Q: How can a small protein grip a site where greasy side chains sit among acidic ones, covering the first without stranding the charges of the second? The site belongs to 7,8-dihydroneopterin aldolase from Gammaproteobacteria.

The target sequence is: MDIVYIKALQVETVIGIYDWEREIRQRVVLDLDMGTDIRQAALTEDIESTLNYKSVSDRLVEFVSASEFLLVETMAEEIATLVMQEFSVPWLRLKVGKPDAIATAEDVGVVIERGEPF

The starting minibinder is: SRYRHLSFEEKLREARRLIREYKRQKERTRGGVFDPETMDRLAELLKELGRFARDPEKARRVKRMLRELIELGLSNQLRKLAEVFIERIERAQ

A model of the two together, with the target as the first chain:
Amino acid sequence: MDIVYIKALQVETVIGIYDWEREIRQRVVLDLDMGTDIRQAALTEDIESTLNYKSVSDRLVEFVSASEFLLVETMAEEIATLVMQEFSVPWLRLKVGKPDAIATAEDVGVVIERGEPF
Amino acid sequence: SRYRHLSFEEKLREARRLIREYKRQKERTRGGVFDPETMDRLAELLKELGRFARDPEKARRVKRMLRELIELGLSNQLRKLAEVFIERIERAQ
Repeated sequence: MDIVYIKALQVETVIGIYDWEREIRQRVVLDLDMGTDIRQAALTEDIESTLNYKSVSDRLVEFVSASEFLLVETMAEEIATLVMQEFSVPWLRLKVGKPDAIATAEDVGVVIERGEPF
Repeated sequence: SRYRHLSFEEKLREARRLIREYKRQKERTRGGVFDPETMDRLAELLKELGRFARDPEKARRVKRMLRELIELGLSNQLRKLAEVFIERIERAQ
């Protein structure tokens, strides 16, 4: 199984359960590993036979920036579902971070893995 | 609102008190933990203070407090909250 990845995709969104969090946009940072097979795209030089990280990135920016999730866990689940269904990704690992949440920490958030490695 | 009965002056004084409390919490925890209730109470007061946006003198005083808050540099979240309410006051004028 090969991996196509997106590292440190930044999106501003409404996230969190507190009333004050509903009033502001906070930065979330996405790291996404997507299971794929790059051999066919490499052999044919056919972009339609490979996973398009630009299209995934643009879709995630659109989706997350328009969202107002209460929990990072829910955001992570929804992103995973979106990517797997809309881009036919059979396996992924996703980190959703809130790097501005704790001043003394570089990042806090969740990591999830969904689907079956192949 | 828990602050509905306060005068403009009392609301402004209470908002400044909550800002000092936030600063103390940040110093006590070395920036790691703050009480989210302090931020919720501040947001509630800023909503109440925003009701005075049509009064130019009171609006100027609220915006001055918010700019001072931004200058304290306490957190990104507090800065963004202050910026949101400055913008709301200016739109209502």

A: Binder F34, M39, A43 and Q77 gather around target W20, P36 meets target Y18, and Q77, K80 and L81 cover target I24. Binder D40 hydrogen-bonds to the backbone of target D19 and W20. As for the charges, binder K47 and R88 pair with target E23, and K80 with target E12. Every structure and outcome here is predicted; none is measured. Each variant edits the template, meaning the best binder so far.

Q: What verdict would you give K26->F + V84->T?

A: Favourable; predicted binding goes up, and this becomes the template. In helix 1, F26 grazes target A103, where lysine had no lasting contact. In helix 4, T84 sits more firmly against target I24 than valine did. Binder Q77 shifts its hydrogen bond from the target's D100 backbone to Q26, and binder R88 gains one to the backbone of target E23. This variant cannot divide the credit between its edits.

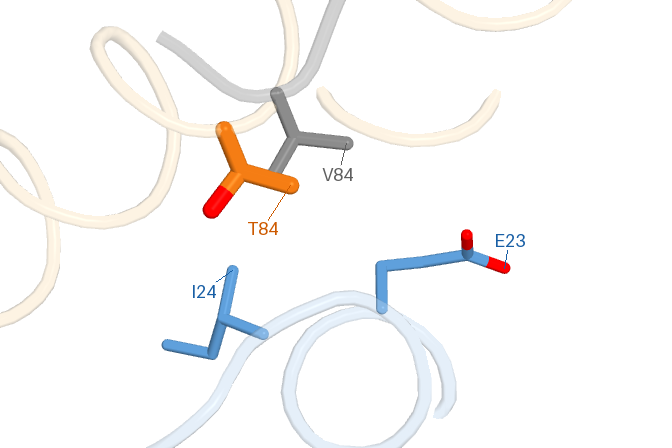
V84->T beside target E23 and I24, with the old side chain gray, the new one orange and target residues blue. Here and below, any dashes link polar atoms that lie close in one sampled model; a bond that most other predictions lack is treated as absent in the text.

Q: Does G32->H + T84->L + R88->K improve recognition of the target?

A: No, predicted recognition worsens sharply. In the template, G32 skims target T104, T84 meets target I24 and R88 holds target E23. The variant cannot be placed reliably, so crowding by histidine or leucine is only a guess.

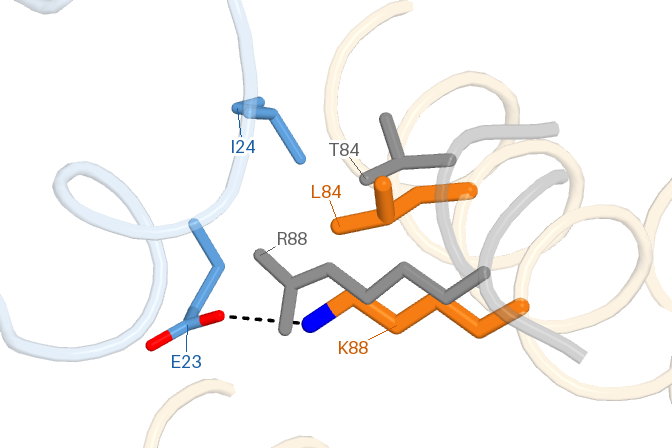
T84->L and R88->K with target E23 and I24.

Q: Tell me what M39->A + D40->G + T84->S does to affinity.

A: It lowers predicted affinity greatly, leaving no trustworthy model of the complex. All three edits trim side chains that touched target D19, W20 or I24, and glycine may also loosen helix 2.

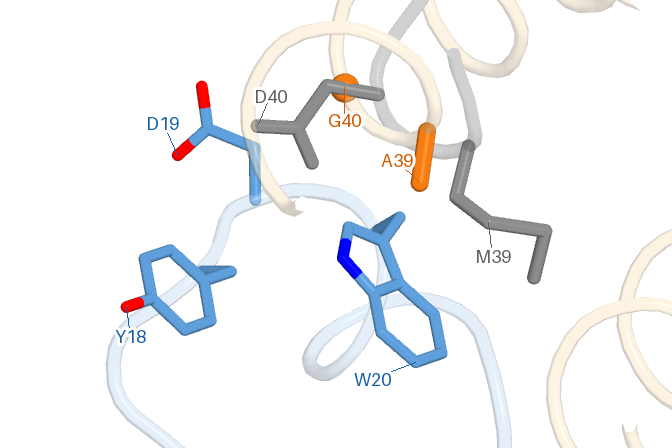
D40->G and M39->A with target Y18, D19 and W20.

Q: Give me a call on F26->K + N76->H + R88->K: keep, cut, or indifferent?

A: Cut; modelled binding worsens. H76 preserves asparagine's hydrogen bond to target D100. K88 retains the salt bridge to target E23 but loses arginine's bond to its backbone, and K26 gives up the light touch on target A103. Either loss could matter.

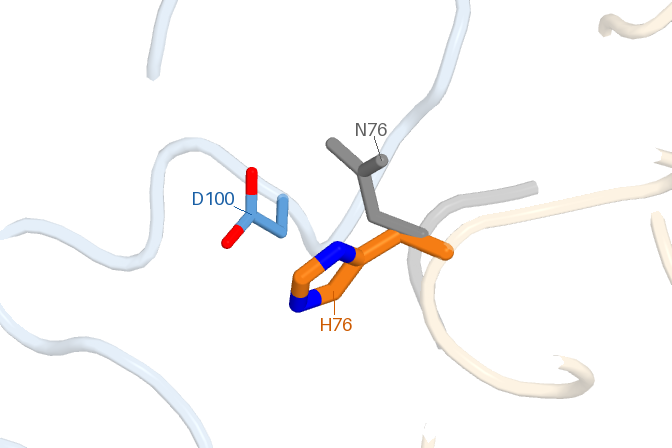
N76->H with target D100.

Q: What is the verdict on K23->R + M39->A + T84->S?

A: Strongly unfavourable; computed binding drops steeply, and no dependable bound arrangement emerges. Binder K23 had no regular partner, whereas M39 and T84 lay against target W20 and I24. Shrinking both may leave that hydrophobic patch poorly covered.

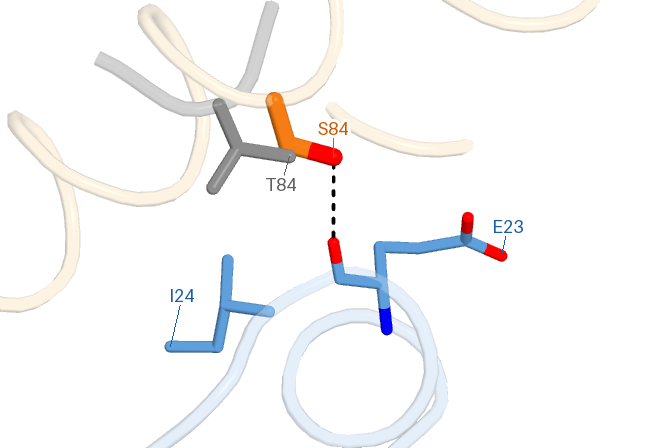
T84->S with target E23 and I24.

Q: Does R30->N + A43->F + K47->A confer better recognition?

A: No, predicted recognition is far worse, and the new contacts are uncertain. R30 only brushed target T104. A43 already lay against target W20, so a phenyl ring may not fit, and alanine cannot replace K47's salt bridge to target E23.

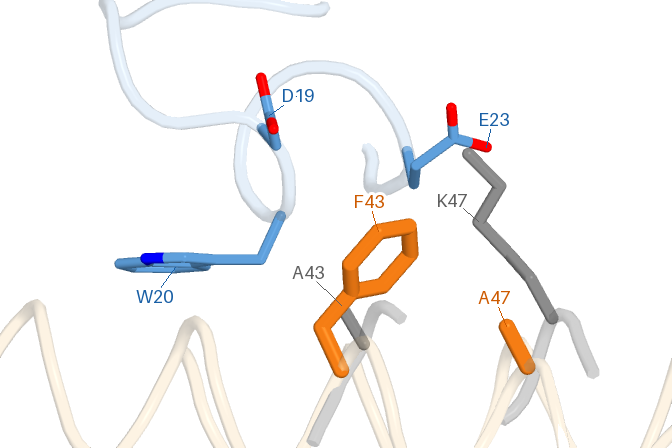
A43->F and K47->A with target D19, W20 and E23.

Q: What does F26->N + R88->P do to affinity?

A: It lowers the expected affinity. N26 no longer reaches target A103, and P88 loses both the salt bridge and the backbone hydrogen bond to target E23. Proline, lacking an amide hydrogen, may also disturb helix 4.

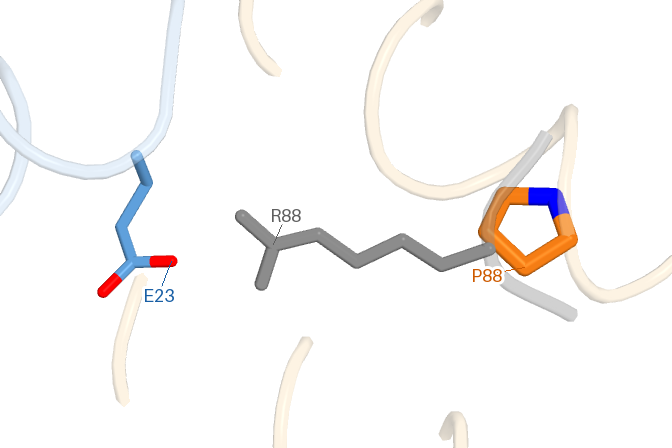
R88->P with target E23.

Q: M39->A alone: keep, cut, or indifferent?

A: Cut; predicted binding worsens. Alanine still touches target W20, and binder F34 now joins it, but binder T84 slips off target I24. In this template, methionine's longer chain probably fills the space beside the indole ring better.

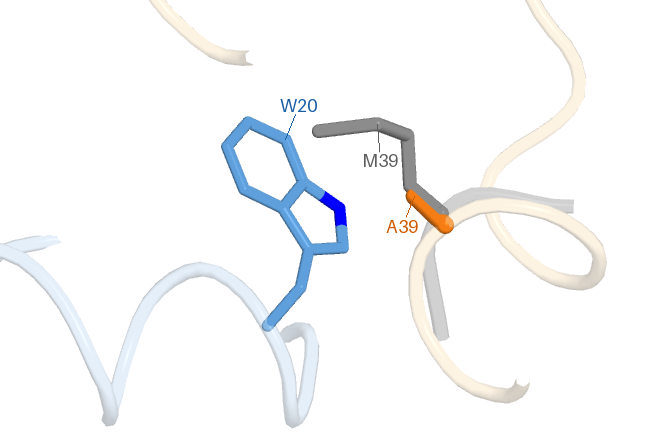
M39->A with target W20.

Q: How would you judge G31->E + G32->H + Q77->M?

A: Unfavourable; modelled binding goes down. E31 loses glycine's faint contacts with target A103 and T104, while position 32 now grazes target A103 instead of T104. M77 still lies against target W20 and D100, but lacks glutamine's hydrogen bond to target Q26. Binder N76 also lets go of target D100, so lost polar pairing may contribute.

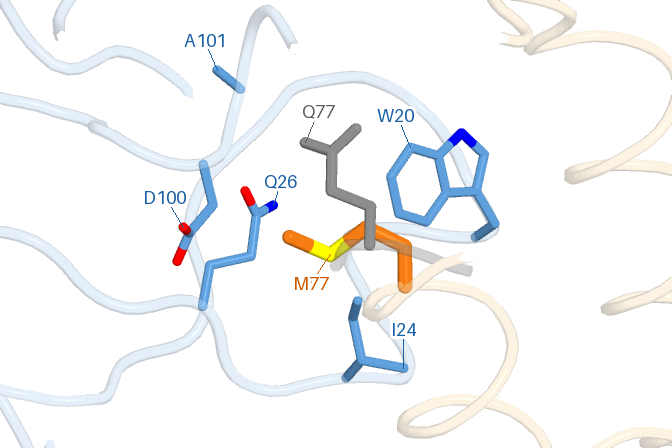
Q77->M with target W20, I24, Q26, D100 and A101.

Q: Is the target recognized better with F26->L + D40->M + F85->R?

A: No, computed recognition worsens. L26 skims target A103 as phenylalanine did. R85 turns a faint contact with target E23 into a salt bridge, though binder R88 loses its backbone bond there. M40 leans on target Y18 but gives up the hydrogen bonds to the target's D19 and W20 backbone, a plausible cost.

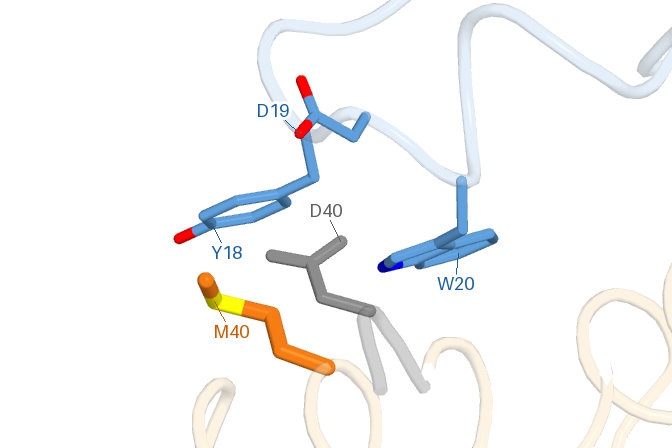
D40->M with target Y18, D19 and W20.

Q: How does affinity respond to Q77->W + T84->W + F85->K?

A: It is predicted to fall a long way, with no credible placement of the binder. Q77 and T84 already fitted against target W20 and I24, so tryptophans may overfill the interface. Whether K85 reaches target E23, which F85 brushed, is unknown.

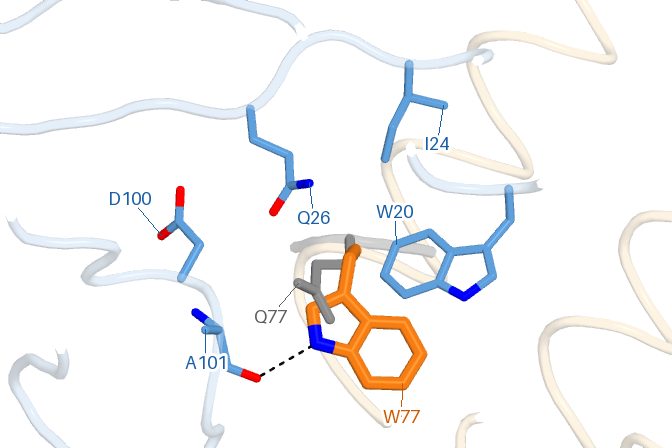
Q77->W with target W20, I24, Q26, D100 and A101.

Q: What is your call on R30->G?

A: Indifferent; predicted binding is about flat, and the template stays. Either residue only skims target T104, suggesting that this loop arginine contributes little. Elsewhere, binder F34 gains contact with target W20 while T84 loses target I24.

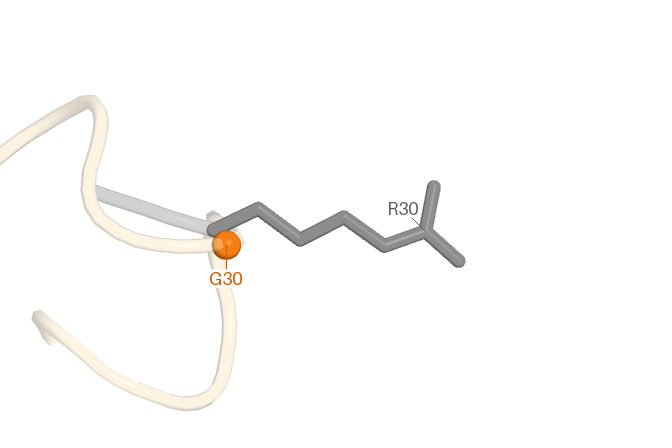
R30->G, with no target residue near enough to draw.

Q: What verdict does M39->A + L69->M get?

A: Unfavourable; expected binding goes down. Position 69, in helix 3, has no lasting target contact with either side chain. A39 stays against target W20, but binder T84 again loses target I24, so M69 apparently does not make up for the shorter side chain.

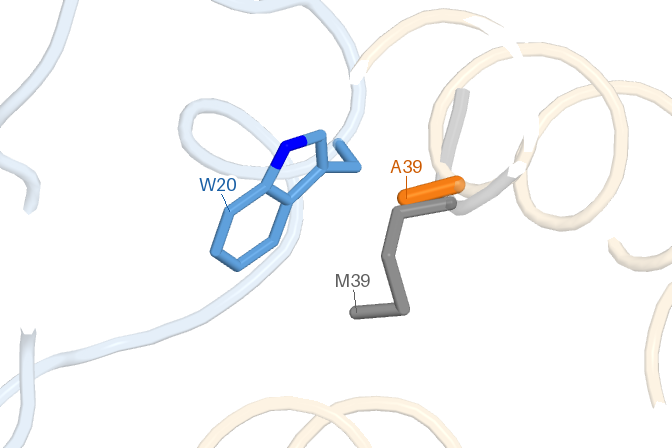
M39->A next to target W20.

Q: Does D40->N improve recognition?

A: No; modelled recognition is essentially unaffected, so the template retains D40. Asparagine removes a negative charge near target D19 and preserves the hydrogen bonds to the target's D19 and W20 backbone. Those bonds seem to matter more than the charge.

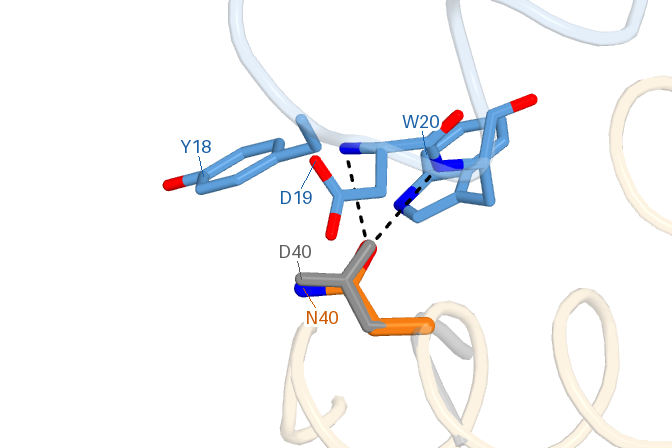
D40->N with target Y18, D19 and W20.

Q: Tell me the effect of Y22->L + T29->S + M39->A on affinity.

A: It raises predicted affinity, and all three edits enter the template. Positions 22 and 29, in helix 1, have no persistent target contact before or after. A39 still meets target W20, binder F34 and F85 settle against target W20 and E23 respectively, and T84 loses target I24. Since M39->A alone was unfavourable, the helix 1 edits may alter how the binder seats itself, but the contacts do not show how.

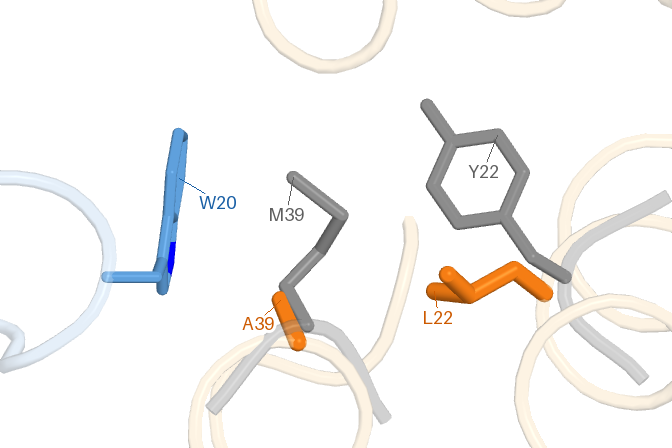
M39->A and Y22->L, with target W20.

Q: Keep, cut, or indifferent for G32->L?

A: Cut; computed binding is far worse. Glycine lay lightly along target I102, A103 and T104. Leucine presses on target T104, while binder Q77 loses target A101. The loop probably needs glycine's small size or backbone freedom more than a firmer contact.

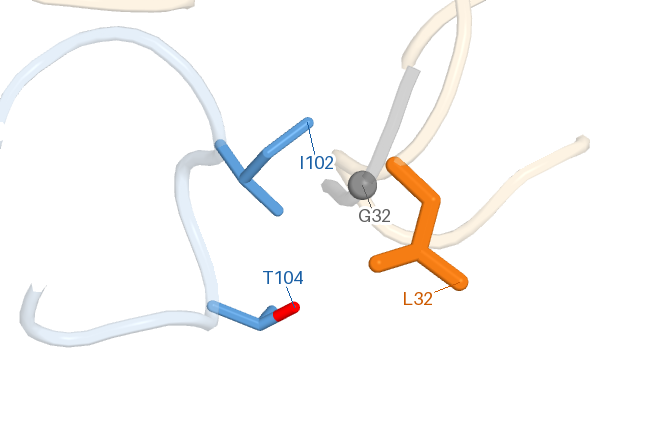
G32->L with target I102 and T104.

Q: And your verdict on S75->G?

A: Favourable; predicted binding goes up, and G75 joins the template. Neither residue holds a steady target contact, so the contacts do not explain the gain. Glycine might ease the turn into helix 4.

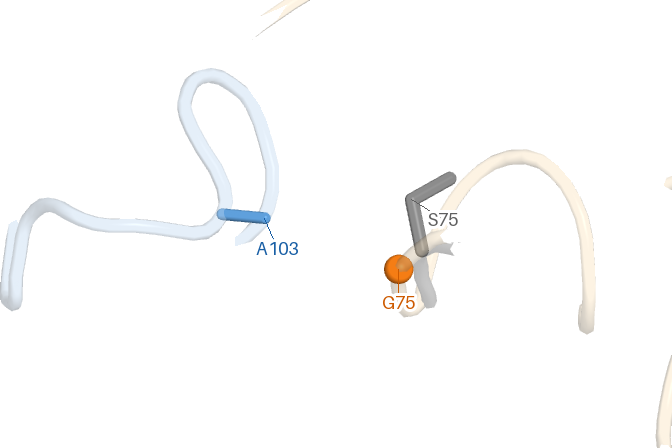
S75->G with target A103.

Q: Does T84->V give better recognition?

A: No; predicted recognition is about the same, and T84 stays. Both side chains rest against target I24, suggesting that their shared branched shape matters more than the hydroxyl. Among other shifts, binder K80 gains a hydrogen bond to the target's R25 backbone, while binder R88 loses its bond to the E23 backbone.

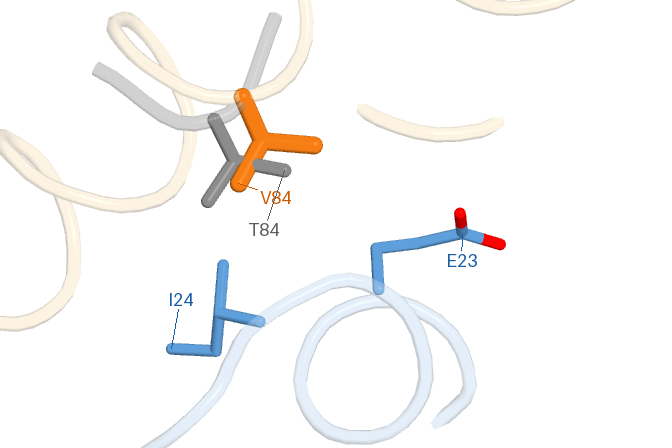
T84->V with target E23 and I24.

Q: What happens to affinity with F34->H + Q77->N?

A: Modelled affinity falls. H34 still meets target W20, though with a more polar ring. N77 retains target W20 and the hydrogen bond to target Q26, but trades target D100 and A101 for I24, perhaps through shorter reach. Binder R88 also loses its bond to the backbone of target E23. Either edit could be responsible.

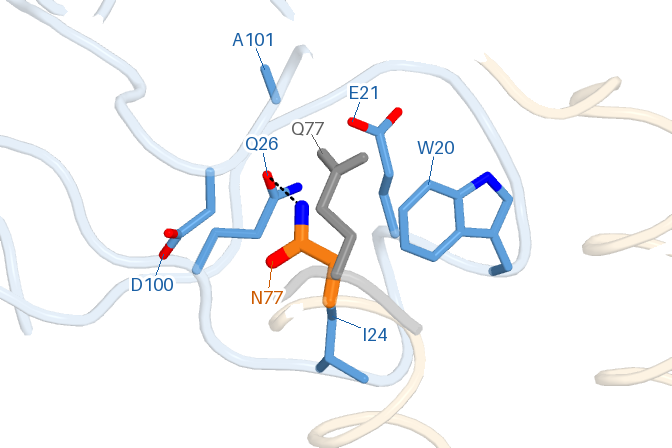
Q77->N with target W20, E21, I24, Q26, D100 and A101.

Q: Which design comes out best overall?

A: The template carrying Y22->L + K26->F + T29->S + M39->A + S75->G + V84->T. It is predicted to bind far better than the start, with a confidently modelled interface.

Its sequence is: SRYRHLSFEEKLREARRLIRELKRQFERSRGGVFDPETADRLAELLKELGRFARDPEKARRVKRMLRELIELGLGNQLRKLAETFIERIERAQ

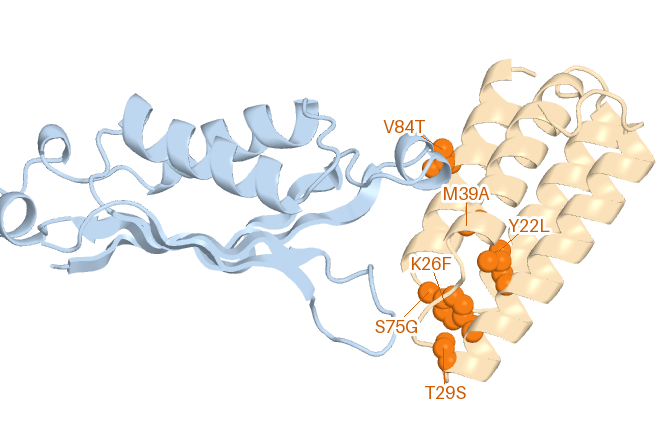
The whole final complex, with the target pale blue, the binder pale orange and side chains that differ from the start as orange spheres.

Q: So what does this target want from a binder?

A: The predictions favour a snug hydrophobic centre with polar partners around it. Binder F34, A39, A43 and Q77 surround target W20, and P36 meets target Y18. Alanine at 39 is favoured only alongside L22 and S29. Binder K80, L81 and a small branched residue at 84, threonine or valine, cover target I24.

At the rim, they favour aspartate or asparagine at binder 40 to accept hydrogen bonds from the target's D19 and W20 backbone. Binder N76 and Q77 supply amides for target D100 and Q26, while binder K47 and R88 offer positive charge to target E23, and K80 to target E12. Glycine suits binder positions 75 and 32, the latter bonding backbone to backbone with target A103. Binder F26 may help, though no variant isolates it.

The clearest thing to avoid is bulk at binder 32. Variants with large residues at 43, 77 or 84, or without the hydrogen bonds from 40 or the salt bridge from 88, also fare worse in the predictions, though each carries other edits too.